Biochemist: Which surface does this nanobody cover on TsaE, the tRNA threonylcarbamoyladenosine biosynthesis protein from Gammaproteobacteria?

The target is: MKKYLPSTEATEQFGAALWTLLPEKGVIFLQGDLGMGKTTLVRGFLRASGFKGAVKSPTFTLVEEYTLGERKIFHFDLYRLNDPEELEWIGIRDYFEQNCLCFIEWAERGTGFLPQPELIISLTAEGLGRNIRFNTVSHD

The starting nanobody is: QVQLVESGGGLVQAGGSLRLSCAASGFSISEAILAWYRQAPGKEREWVAAIFAILNFTKYADSVKGRFTISRDNAKNTVYLQMNSLKPEDTAVYYCYVDTEDEYWGQGTQVTVSA

Modelled complex:
């Protein structure tokens, strides 16, 4: 599936739609260059969930946690990760063992320490807008 | 050229069942986002059920969980909503929604549940 998103607002609205589409547990990779709207997509998702607080990019904090009643959502950004082994230092496995949905930006920086994703969401530039694309991992 | 045509609505007594159909033409539903929405008089349109076809994953609004089942038949290019144990509060116009490269809405079909 591929869809054109003409603006930041459209990206956020599509993120909101994902609240009705994604499972309550799993790992989702968000792909795209810096500024392609990965965090905007997650912001839309969290707004639709009823989360009222600030939604900030986890680029400097590595992870942001959101609690929504009995559900948890973790938003990771591995852009600043220097060594994948740093994920062991923060106990990354404990996050994936929880009953939660995880969004991971820049997952390639964590190669060898991340589970296989349920879904890969890719954002690429097209003119003034973005193309969003969805892929699954079909083996193993 | 692109159409969504809903059918199967009508009048039914509380506790009854209806099956809605939504036939798509001009595009394939096989990798689409498929959903049903409903709108009661004087209320905003609300989401009822969805299939994210690429994940083969279904999700339901809490108000219909256990009573409604969304399904699809890719060979017939058709989306279904089986509605069981109907209540008067289920009375609404039901809309088929399909999102691919573009989003499409059906014209709606009336479901009326009498006490």
């Amino acid at each position: 599936m591929k869809k054109y998103l003409p603006s930041t607002e459209a990206t956020e609205q599509f993120g909101a739609a994902l609240w009705t589409l994604l499972p309550e547990k799993g790992v989702i990779f968000l792909q795209g260059d810096l500024g392609m709207g990965k965090t905007t997509l997650v912001r839309g998702f969290l707004r639709a969930s009823g989360f009222k607080g600030a939604v900030k990019s986890p680029t400097f904090t590595l992870v942001e946690e959101y609690t929504l009643g009995e559900r948890k959502i973790f938003h990771f950004d591995l852009y600043r990760l220097n060594d994948p082994e740093e994920l062991e230092w923060i106990g990354i496995r404990d996050y994936f063992e929880q009953n939660c949905l995880c969004f991971i930006e820049w997952a390639e920086r964590g190669t060898g320490f991340l589970p296989q994703p349920e879904l890969i969401i890719s954002l690429t530039a097209e003119g003034l807008g973005r193309n969003i694309r969805f892929n699954t991992v079909s083996h193993d | 050229q692109v159409q969504l045509v809903e059918s199967g609505g009508g009048l039914v007594q509380a506790g009854g069942s209806l099956r809605l159909s939504c036939a798509a033409s001009g595009f394939s539903i096989s990798e689409a986002i498929l959903a049903w929405y409903r709108q009661a008089p004087g209320k905003e349109r609300e989401w009822v059920a969805a299939i994210f076809a690429i994940l083969n994953f279904t999700k339901y609004a809490d108000s219909v969980k256990g009573r409604f089942t969304i399904s699809r038949d890719n060979a017939k290019n058709t989306v279904y909503l089986q509605m069981n144990s109907l209540k008067p509060e289920d009375t609404a116009v039901y809309y088929c929604y399909v999102d691919t490269e573009d989003e499409y809405w059906g014209q709606g079909t009336q479901v009326t549940v009498s006490a």

Structural biologist: It covers a hydrophobic patch formed by the target's Met1, Phe14, Leu21, Leu22, Leu119 and Phe134, bordered by Lys3 and Thr20. Numbering runs sequentially along each chain, without an antibody scheme. The structures and effects on binding are a model's presumably sensible guesses, and none is measured.

Biochemist: The first step puts serine in place of the binder's Ile54 and tyrosine in place of Asp99. What happens?

Structural biologist: Ile54, in CDR2, rests on target Phe134 and Thr136, while Asp99, in CDR3, forms a salt bridge with target Lys3. The pair is predicted to be very harmful. No reliable pose emerges, and neither mutation can be blamed alone.

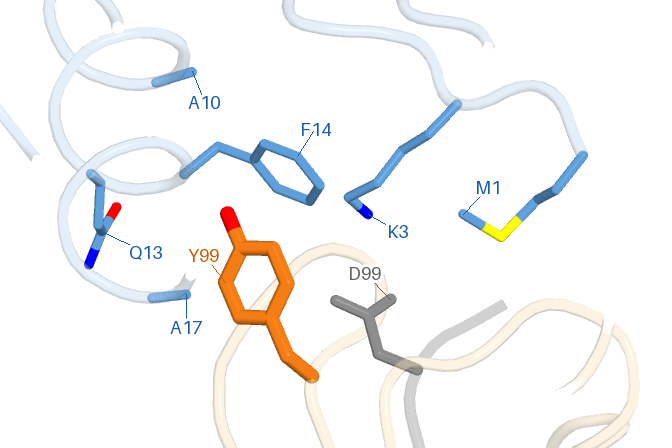
Tyrosine (orange) replaces Asp99 (gray) near target Met1, Lys3 and Phe14 (blue). In every panel, a dashed line is a polar contact in that particular model; the description keeps to bonds found in a majority of the models.

Biochemist: What about isoleucine in place of Leu55?

Structural biologist: This CDR2 leucine touches target Leu119. The swap is predicted to be harmless, without benefit. Isoleucine keeps that contact, though binder Lys59 loses a hydrogen bond to target Leu22. The starting design remains the current lead.

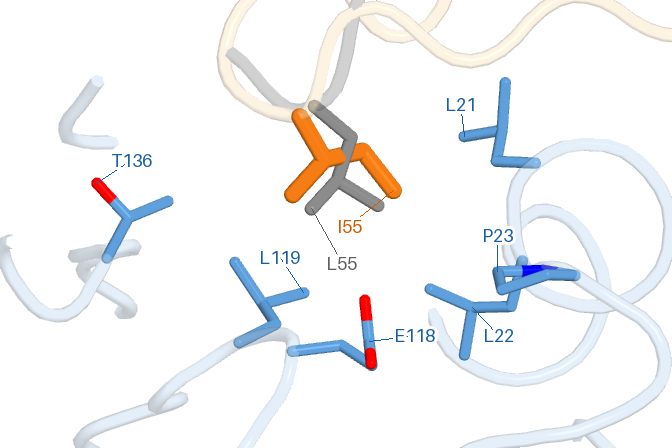
Isoleucine replaces Leu55 near target Leu119.

Biochemist: And threonine in place of Ser28?

Structural biologist: Ser28, in CDR1, makes no lasting target contact. Predicted binding is essentially unchanged, probably because threonine also stays clear.

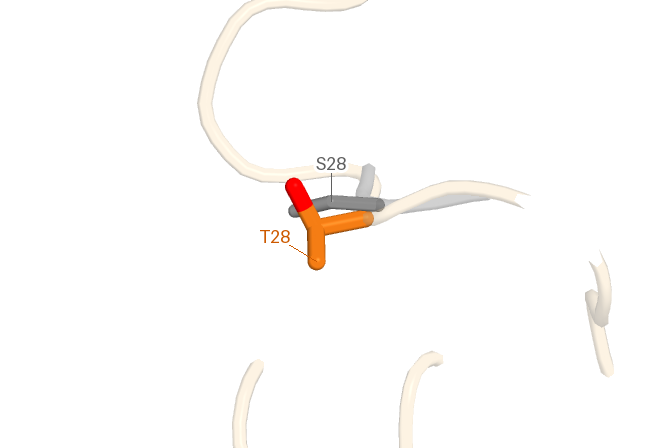
Threonine replaces Ser28, with no target residue nearby.

Biochemist: Asparagine in place of Asp102?

Structural biologist: This CDR3 aspartate only grazes target Lys3. The mutation is predicted to be neutral and is not kept. Asparagine makes no persistent contact, suggesting the charge contributes little.

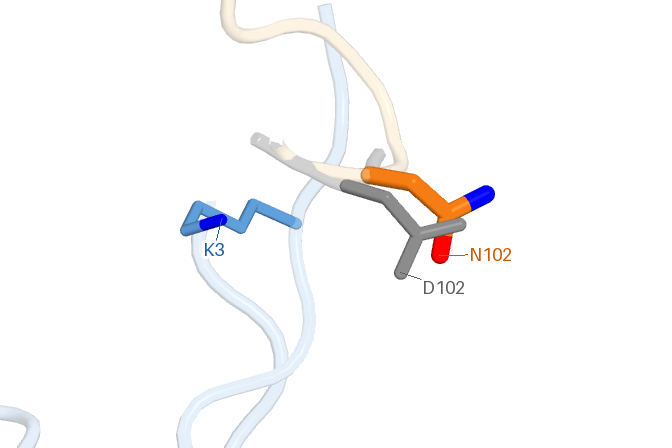
Asparagine replaces Asp102 near target Lys3.

Biochemist: How does asparagine fare in place of Phe52?

Structural biologist: That CDR2 ring nestles among target Leu21, Leu22, Leu119 and Phe134. Replacing it is predicted to diminish binding sharply. The pose becomes uncertain, presumably because a small polar group cannot cover that hydrophobic cluster.

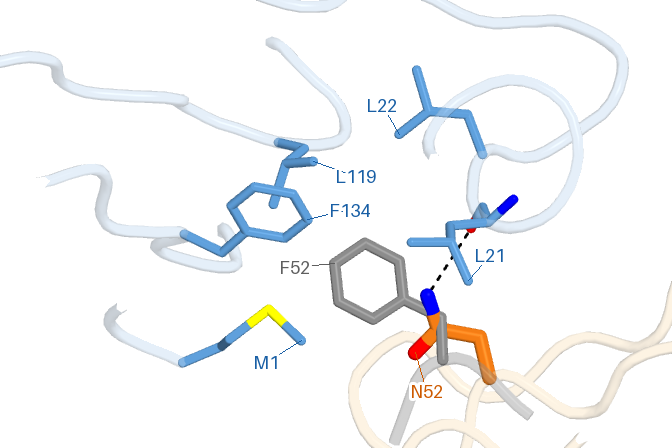
Asparagine replaces Phe52 near target Leu21, Leu22, Leu119 and Phe134.

Biochemist: Histidine in place of Lys59, with serine in place of Asp99?

Structural biologist: Lys59, in CDR2, hydrogen-bonds to the target backbone at Trp19 and Leu22 and touches Thr20, close to the similarly charged Arg71. Asp99 pairs with target Lys3. This step is predicted to be very harmful, leaving no dependable pose. Histidine may be too short for those backbone bonds, but the two mutations are confounded.

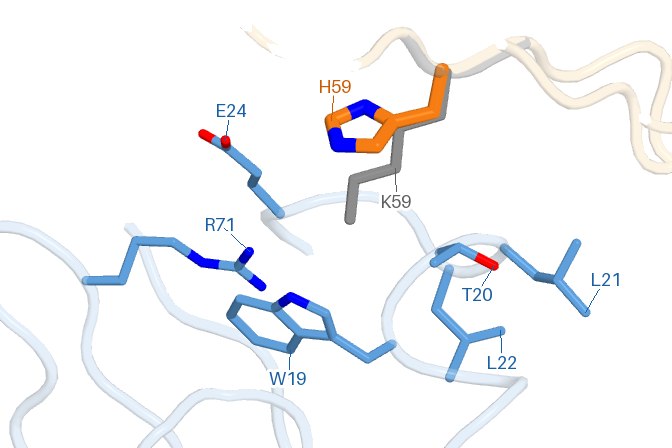
Histidine replaces Lys59, overlaid on the earlier pose near target Trp19, Thr20 and Leu22.

Biochemist: And methionine in place of Ile54?

Structural biologist: Isoleucine lies against target Phe134 and Thr136. Methionine is predicted to diminish binding, and the nanobody's placement becomes unclear. Hydrophobicity alone seems insufficient, so shape may matter.

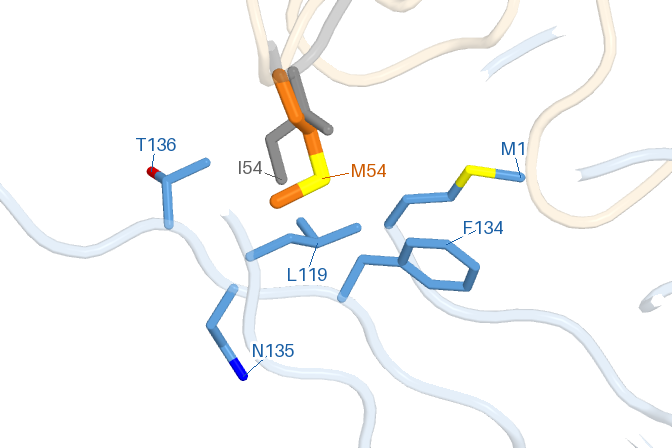
Methionine replaces Ile54 near target Phe134 and Thr136.

Biochemist: What of asparagine in place of both Phe57 and Asp102?

Structural biologist: Phe57, in CDR2, covers target Leu21, Leu22 and Pro23, while Asp102 brushes target Lys3. Together the mutations are predicted to boost binding, and both enter the current lead. Asn57 hydrogen-bonds to the backbone of target Leu21 and still touches Pro23, binder Lys59 gains contact with Leu21, and Asn102 stays unengaged. Since Asn102 alone is neutral, Asn57 probably supplies the gain by satisfying an exposed backbone group.

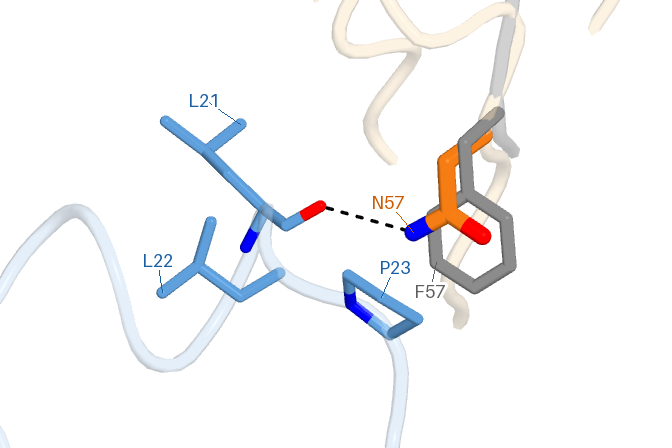
Asparagine replaces Phe57 near target Leu21, Leu22 and Pro23.

Biochemist: Leucine in place of Thr100?

Structural biologist: Thr100, in CDR3, only skims target Met1, Lys2 and Lys3. Leucine is predicted to be very harmful, with no trustworthy pose. Such faint contacts do not explain the loss.

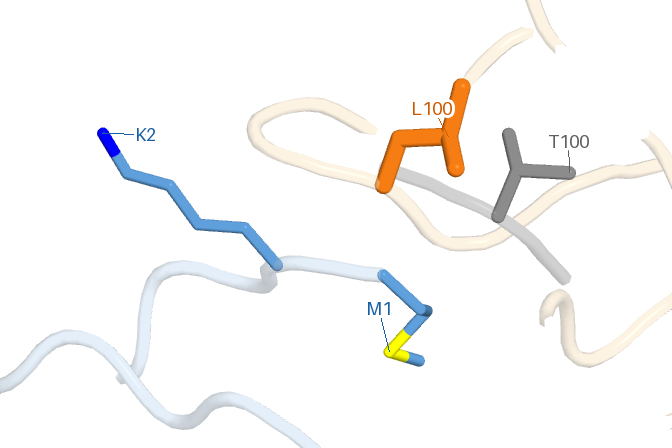
Leucine replaces Thr100 near target Met1 and Lys2.

Biochemist: Lysine in place of Ala50, plus proline in place of Leu55?

Structural biologist: In CDR2, Ala50 lightly meets target Thr20 and Leu21, and Leu55 leans on target Leu119. The combination is predicted to diminish binding greatly, and no clear pose results. Lysine could crowd the interface, or proline could distort the loop.

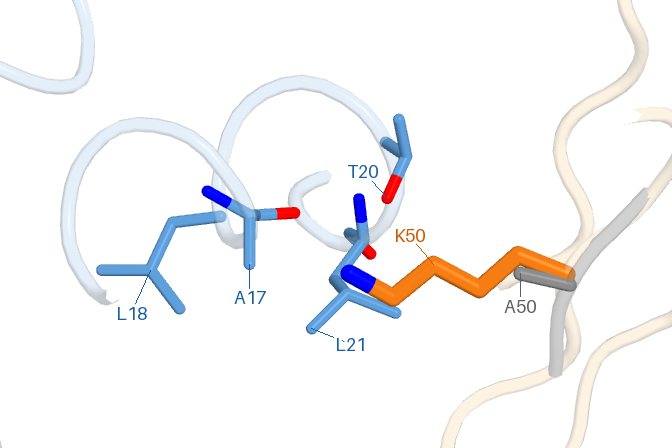
Lysine replaces Ala50, overlaid on the earlier pose near target Thr20 and Leu21.

Biochemist: How about tryptophan in place of Thr100?

Structural biologist: The threonine just reaches the target's first three residues. This mutation is predicted to be harmful, although tryptophan settles against target Met1. The smaller leucine fares worse, so bulk alone is no explanation. Perhaps the loop prefers a polar residue.

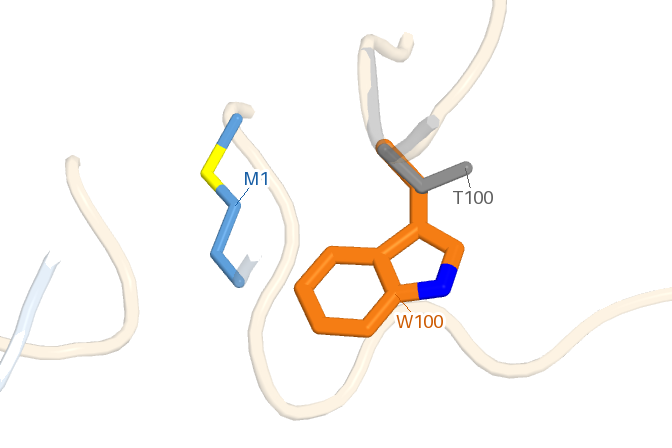
Tryptophan replaces Thr100 near target Met1.

Biochemist: Leucine in place of Ile54?

Structural biologist: In the current lead, Ile54 contacts target Phe134 and Asn135. Leucine is predicted to diminish binding. It keeps both contacts and adds target Thr136, but binder Phe52 loses target Leu22, and binder Lys59 loses target Leu21. Different branching may nudge the loop out of position.

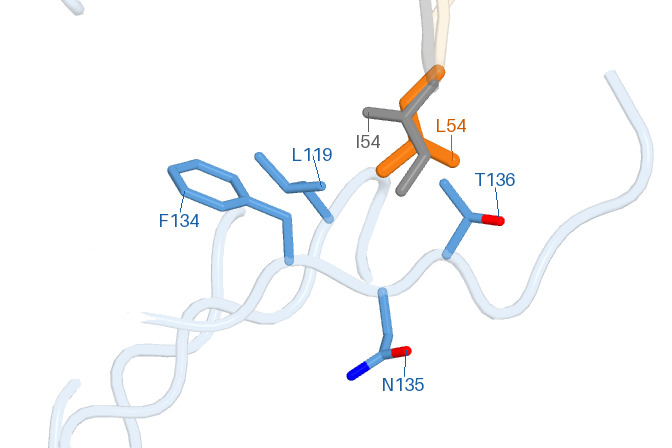
Leucine replaces Ile54 near target Phe134, Asn135 and Thr136.

Biochemist: And arginine in place of Ala50?

Structural biologist: Alanine scarcely reaches target Thr20 and Leu21. Arginine is predicted to be harmful. It hydrogen-bonds to Thr20 and presses on Leu21, and binder Glu31 gains a bond to the backbone of target Met1. However, binder Trp47, Asn57 and Lys59 lose their respective contacts with target Thr20, Pro23 and Leu21. The long side chain apparently displaces its neighbors.

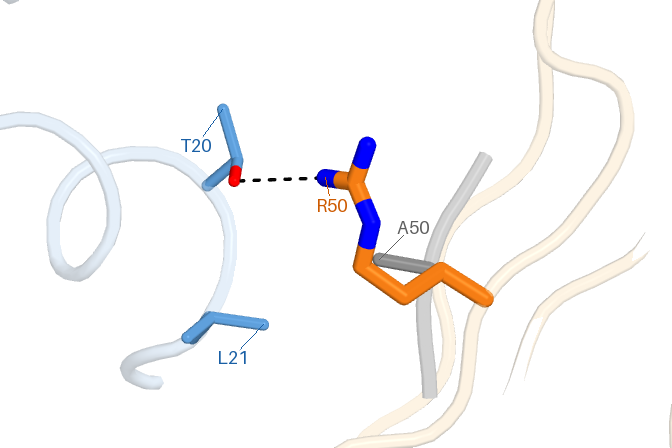
Arginine replaces Ala50 near target Thr20 and Leu21.

Biochemist: What does glutamine do in place of Phe52?

Structural biologist: The ring spans target Leu21, Leu22, Leu119 and Phe134. Glutamine is predicted to be severely harmful, giving no credible pose. Like asparagine, it probably lacks the necessary nonpolar surface.

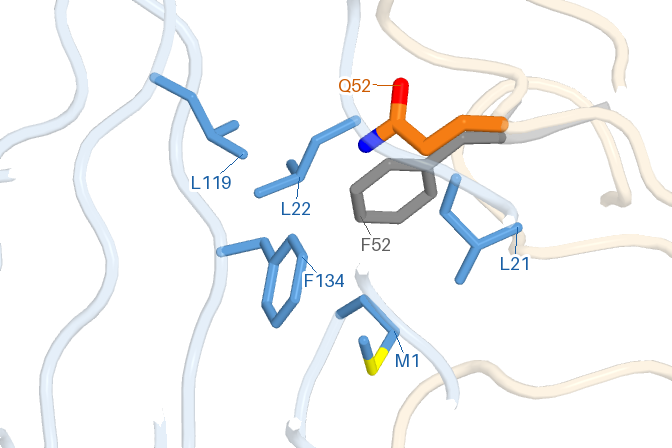
Glutamine replaces Phe52 near target Leu21, Leu22, Leu119 and Phe134.

Biochemist: Serine in place of Asp99, by itself?

Structural biologist: Asp99 holds the salt bridge to target Lys3. Serine is predicted to be helpful and joins the current lead. Lys3 now hydrogen-bonds to binder Ser99 and the Thr100 backbone, and forms a salt bridge with binder Glu103. The smaller residue may admit the lysine into a richer network. This also casts suspicion on His59 in the earlier pairing, although the background differs.

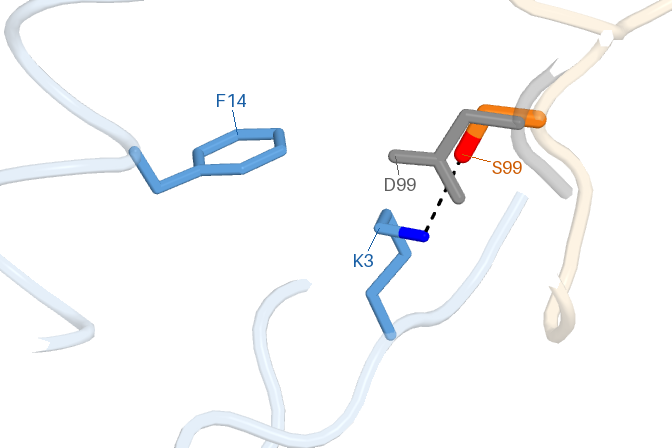
Serine replaces Asp99 near target Lys3 and Phe14.

Biochemist: Valine in place of Ala32?

Structural biologist: This CDR1 alanine grazes target Met1. The mutation is predicted to diminish binding. Valine touches Met1 just as faintly, so the contacts offer no reason.

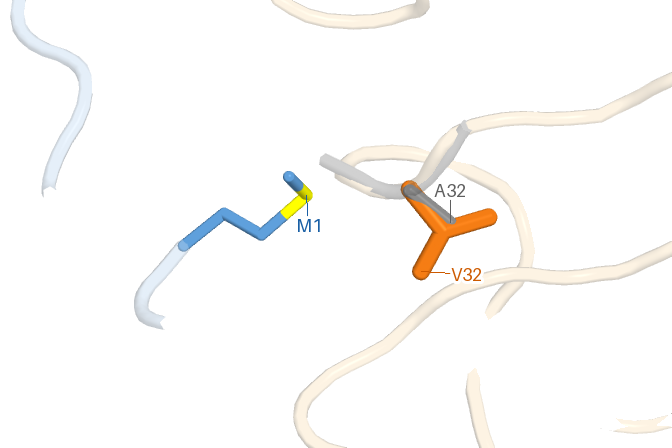
Valine replaces Ala32 near target Met1.

Biochemist: And isoleucine in place of Leu55, on the current lead?

Structural biologist: Leucine still rests on target Leu119. This time the swap is predicted to boost binding, and it is kept. Isoleucine retains that contact, while binder Ile54 loses one with target Thr136, which hardly explains a gain. Given the earlier neutral result, the benefit may depend on the intervening mutations.

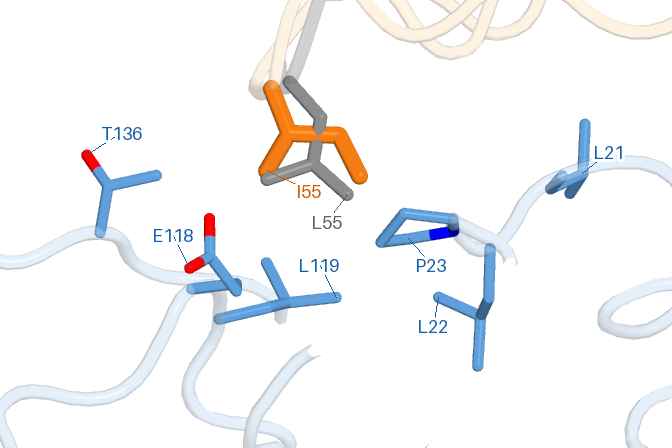
Isoleucine replaces Leu55 near target Leu119 and Thr136.

Biochemist: Serine in place of Asn57, with aspartate in place of Thr100?

Structural biologist: Asn57 bonds to the backbone of target Leu21 and touches Pro23, while Thr100's backbone bonds to target Lys3. The pair is predicted to be harmful. Both hydrogen bonds survive and binder Phe52 gains target Met1, but the Pro23 contact disappears. Either that loss or the added charge could be responsible.

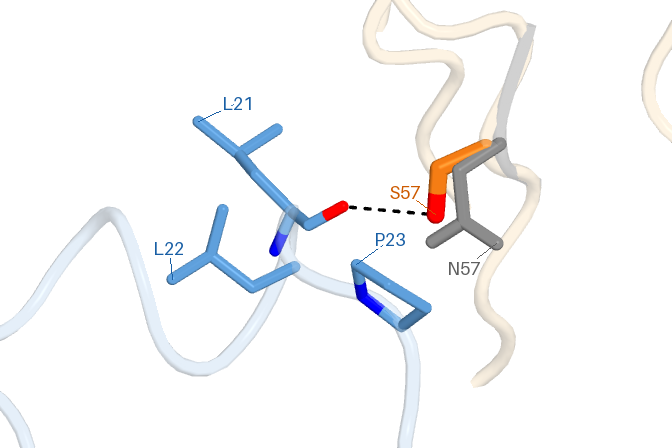
Serine replaces Asn57 near target Leu21, Leu22 and Pro23.

Biochemist: Which design comes out best overall?

Structural biologist: The one carrying Ile55, Asn57, Ser99 and Asn102. It is predicted to bind far better than the start, with a confidently modelled interface.

Its sequence is: QVQLVESGGGLVQAGGSLRLSCAASGFSISEAILAWYRQAPGKEREWVAAIFAIINNTKYADSVKGRFTISRDNAKNTVYLQMNSLKPEDTAVYYCYVSTENEYWGQGTQVTVSA

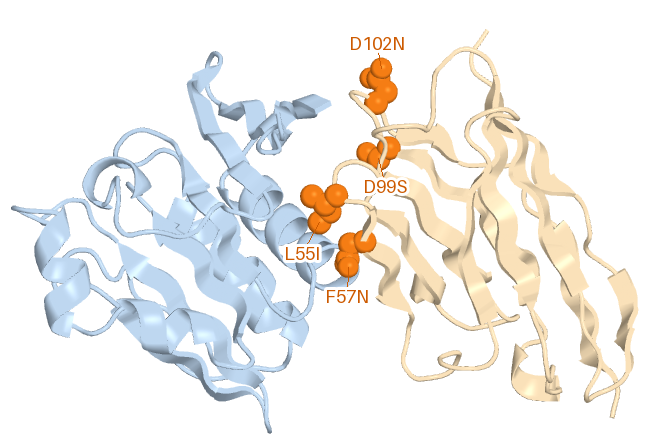
The final complex shows the target in pale blue and the binder in pale orange, with changed side chains as orange spheres.

Biochemist: So what does this target want from a binder?

Structural biologist: The predictions favor a closely fitted hydrophobic center. The binder's aromatic Phe52 covers target Leu21, Leu22, Leu119 and Phe134, while its beta-branched Ile54 and Ile55 meet Phe134 and Leu119 respectively. Binder Ile33 lies on target Met1, Phe14 and Leu21, and framework Trp47 on target Thr20, though neither is varied.

Around that center, they favor polar partners. Binder Asn57 and Lys59 engage the target backbone from Trp19 to Leu22, and binder Ser99, Thr100 and Glu103 surround target Lys3. They disfavor polar amides at binder position 52, methionine or leucine at 54, long basic residues at 50, valine at 32 and large hydrophobic residues at 100. An added contact appears to be a poor trade when it unseats the neighboring ones.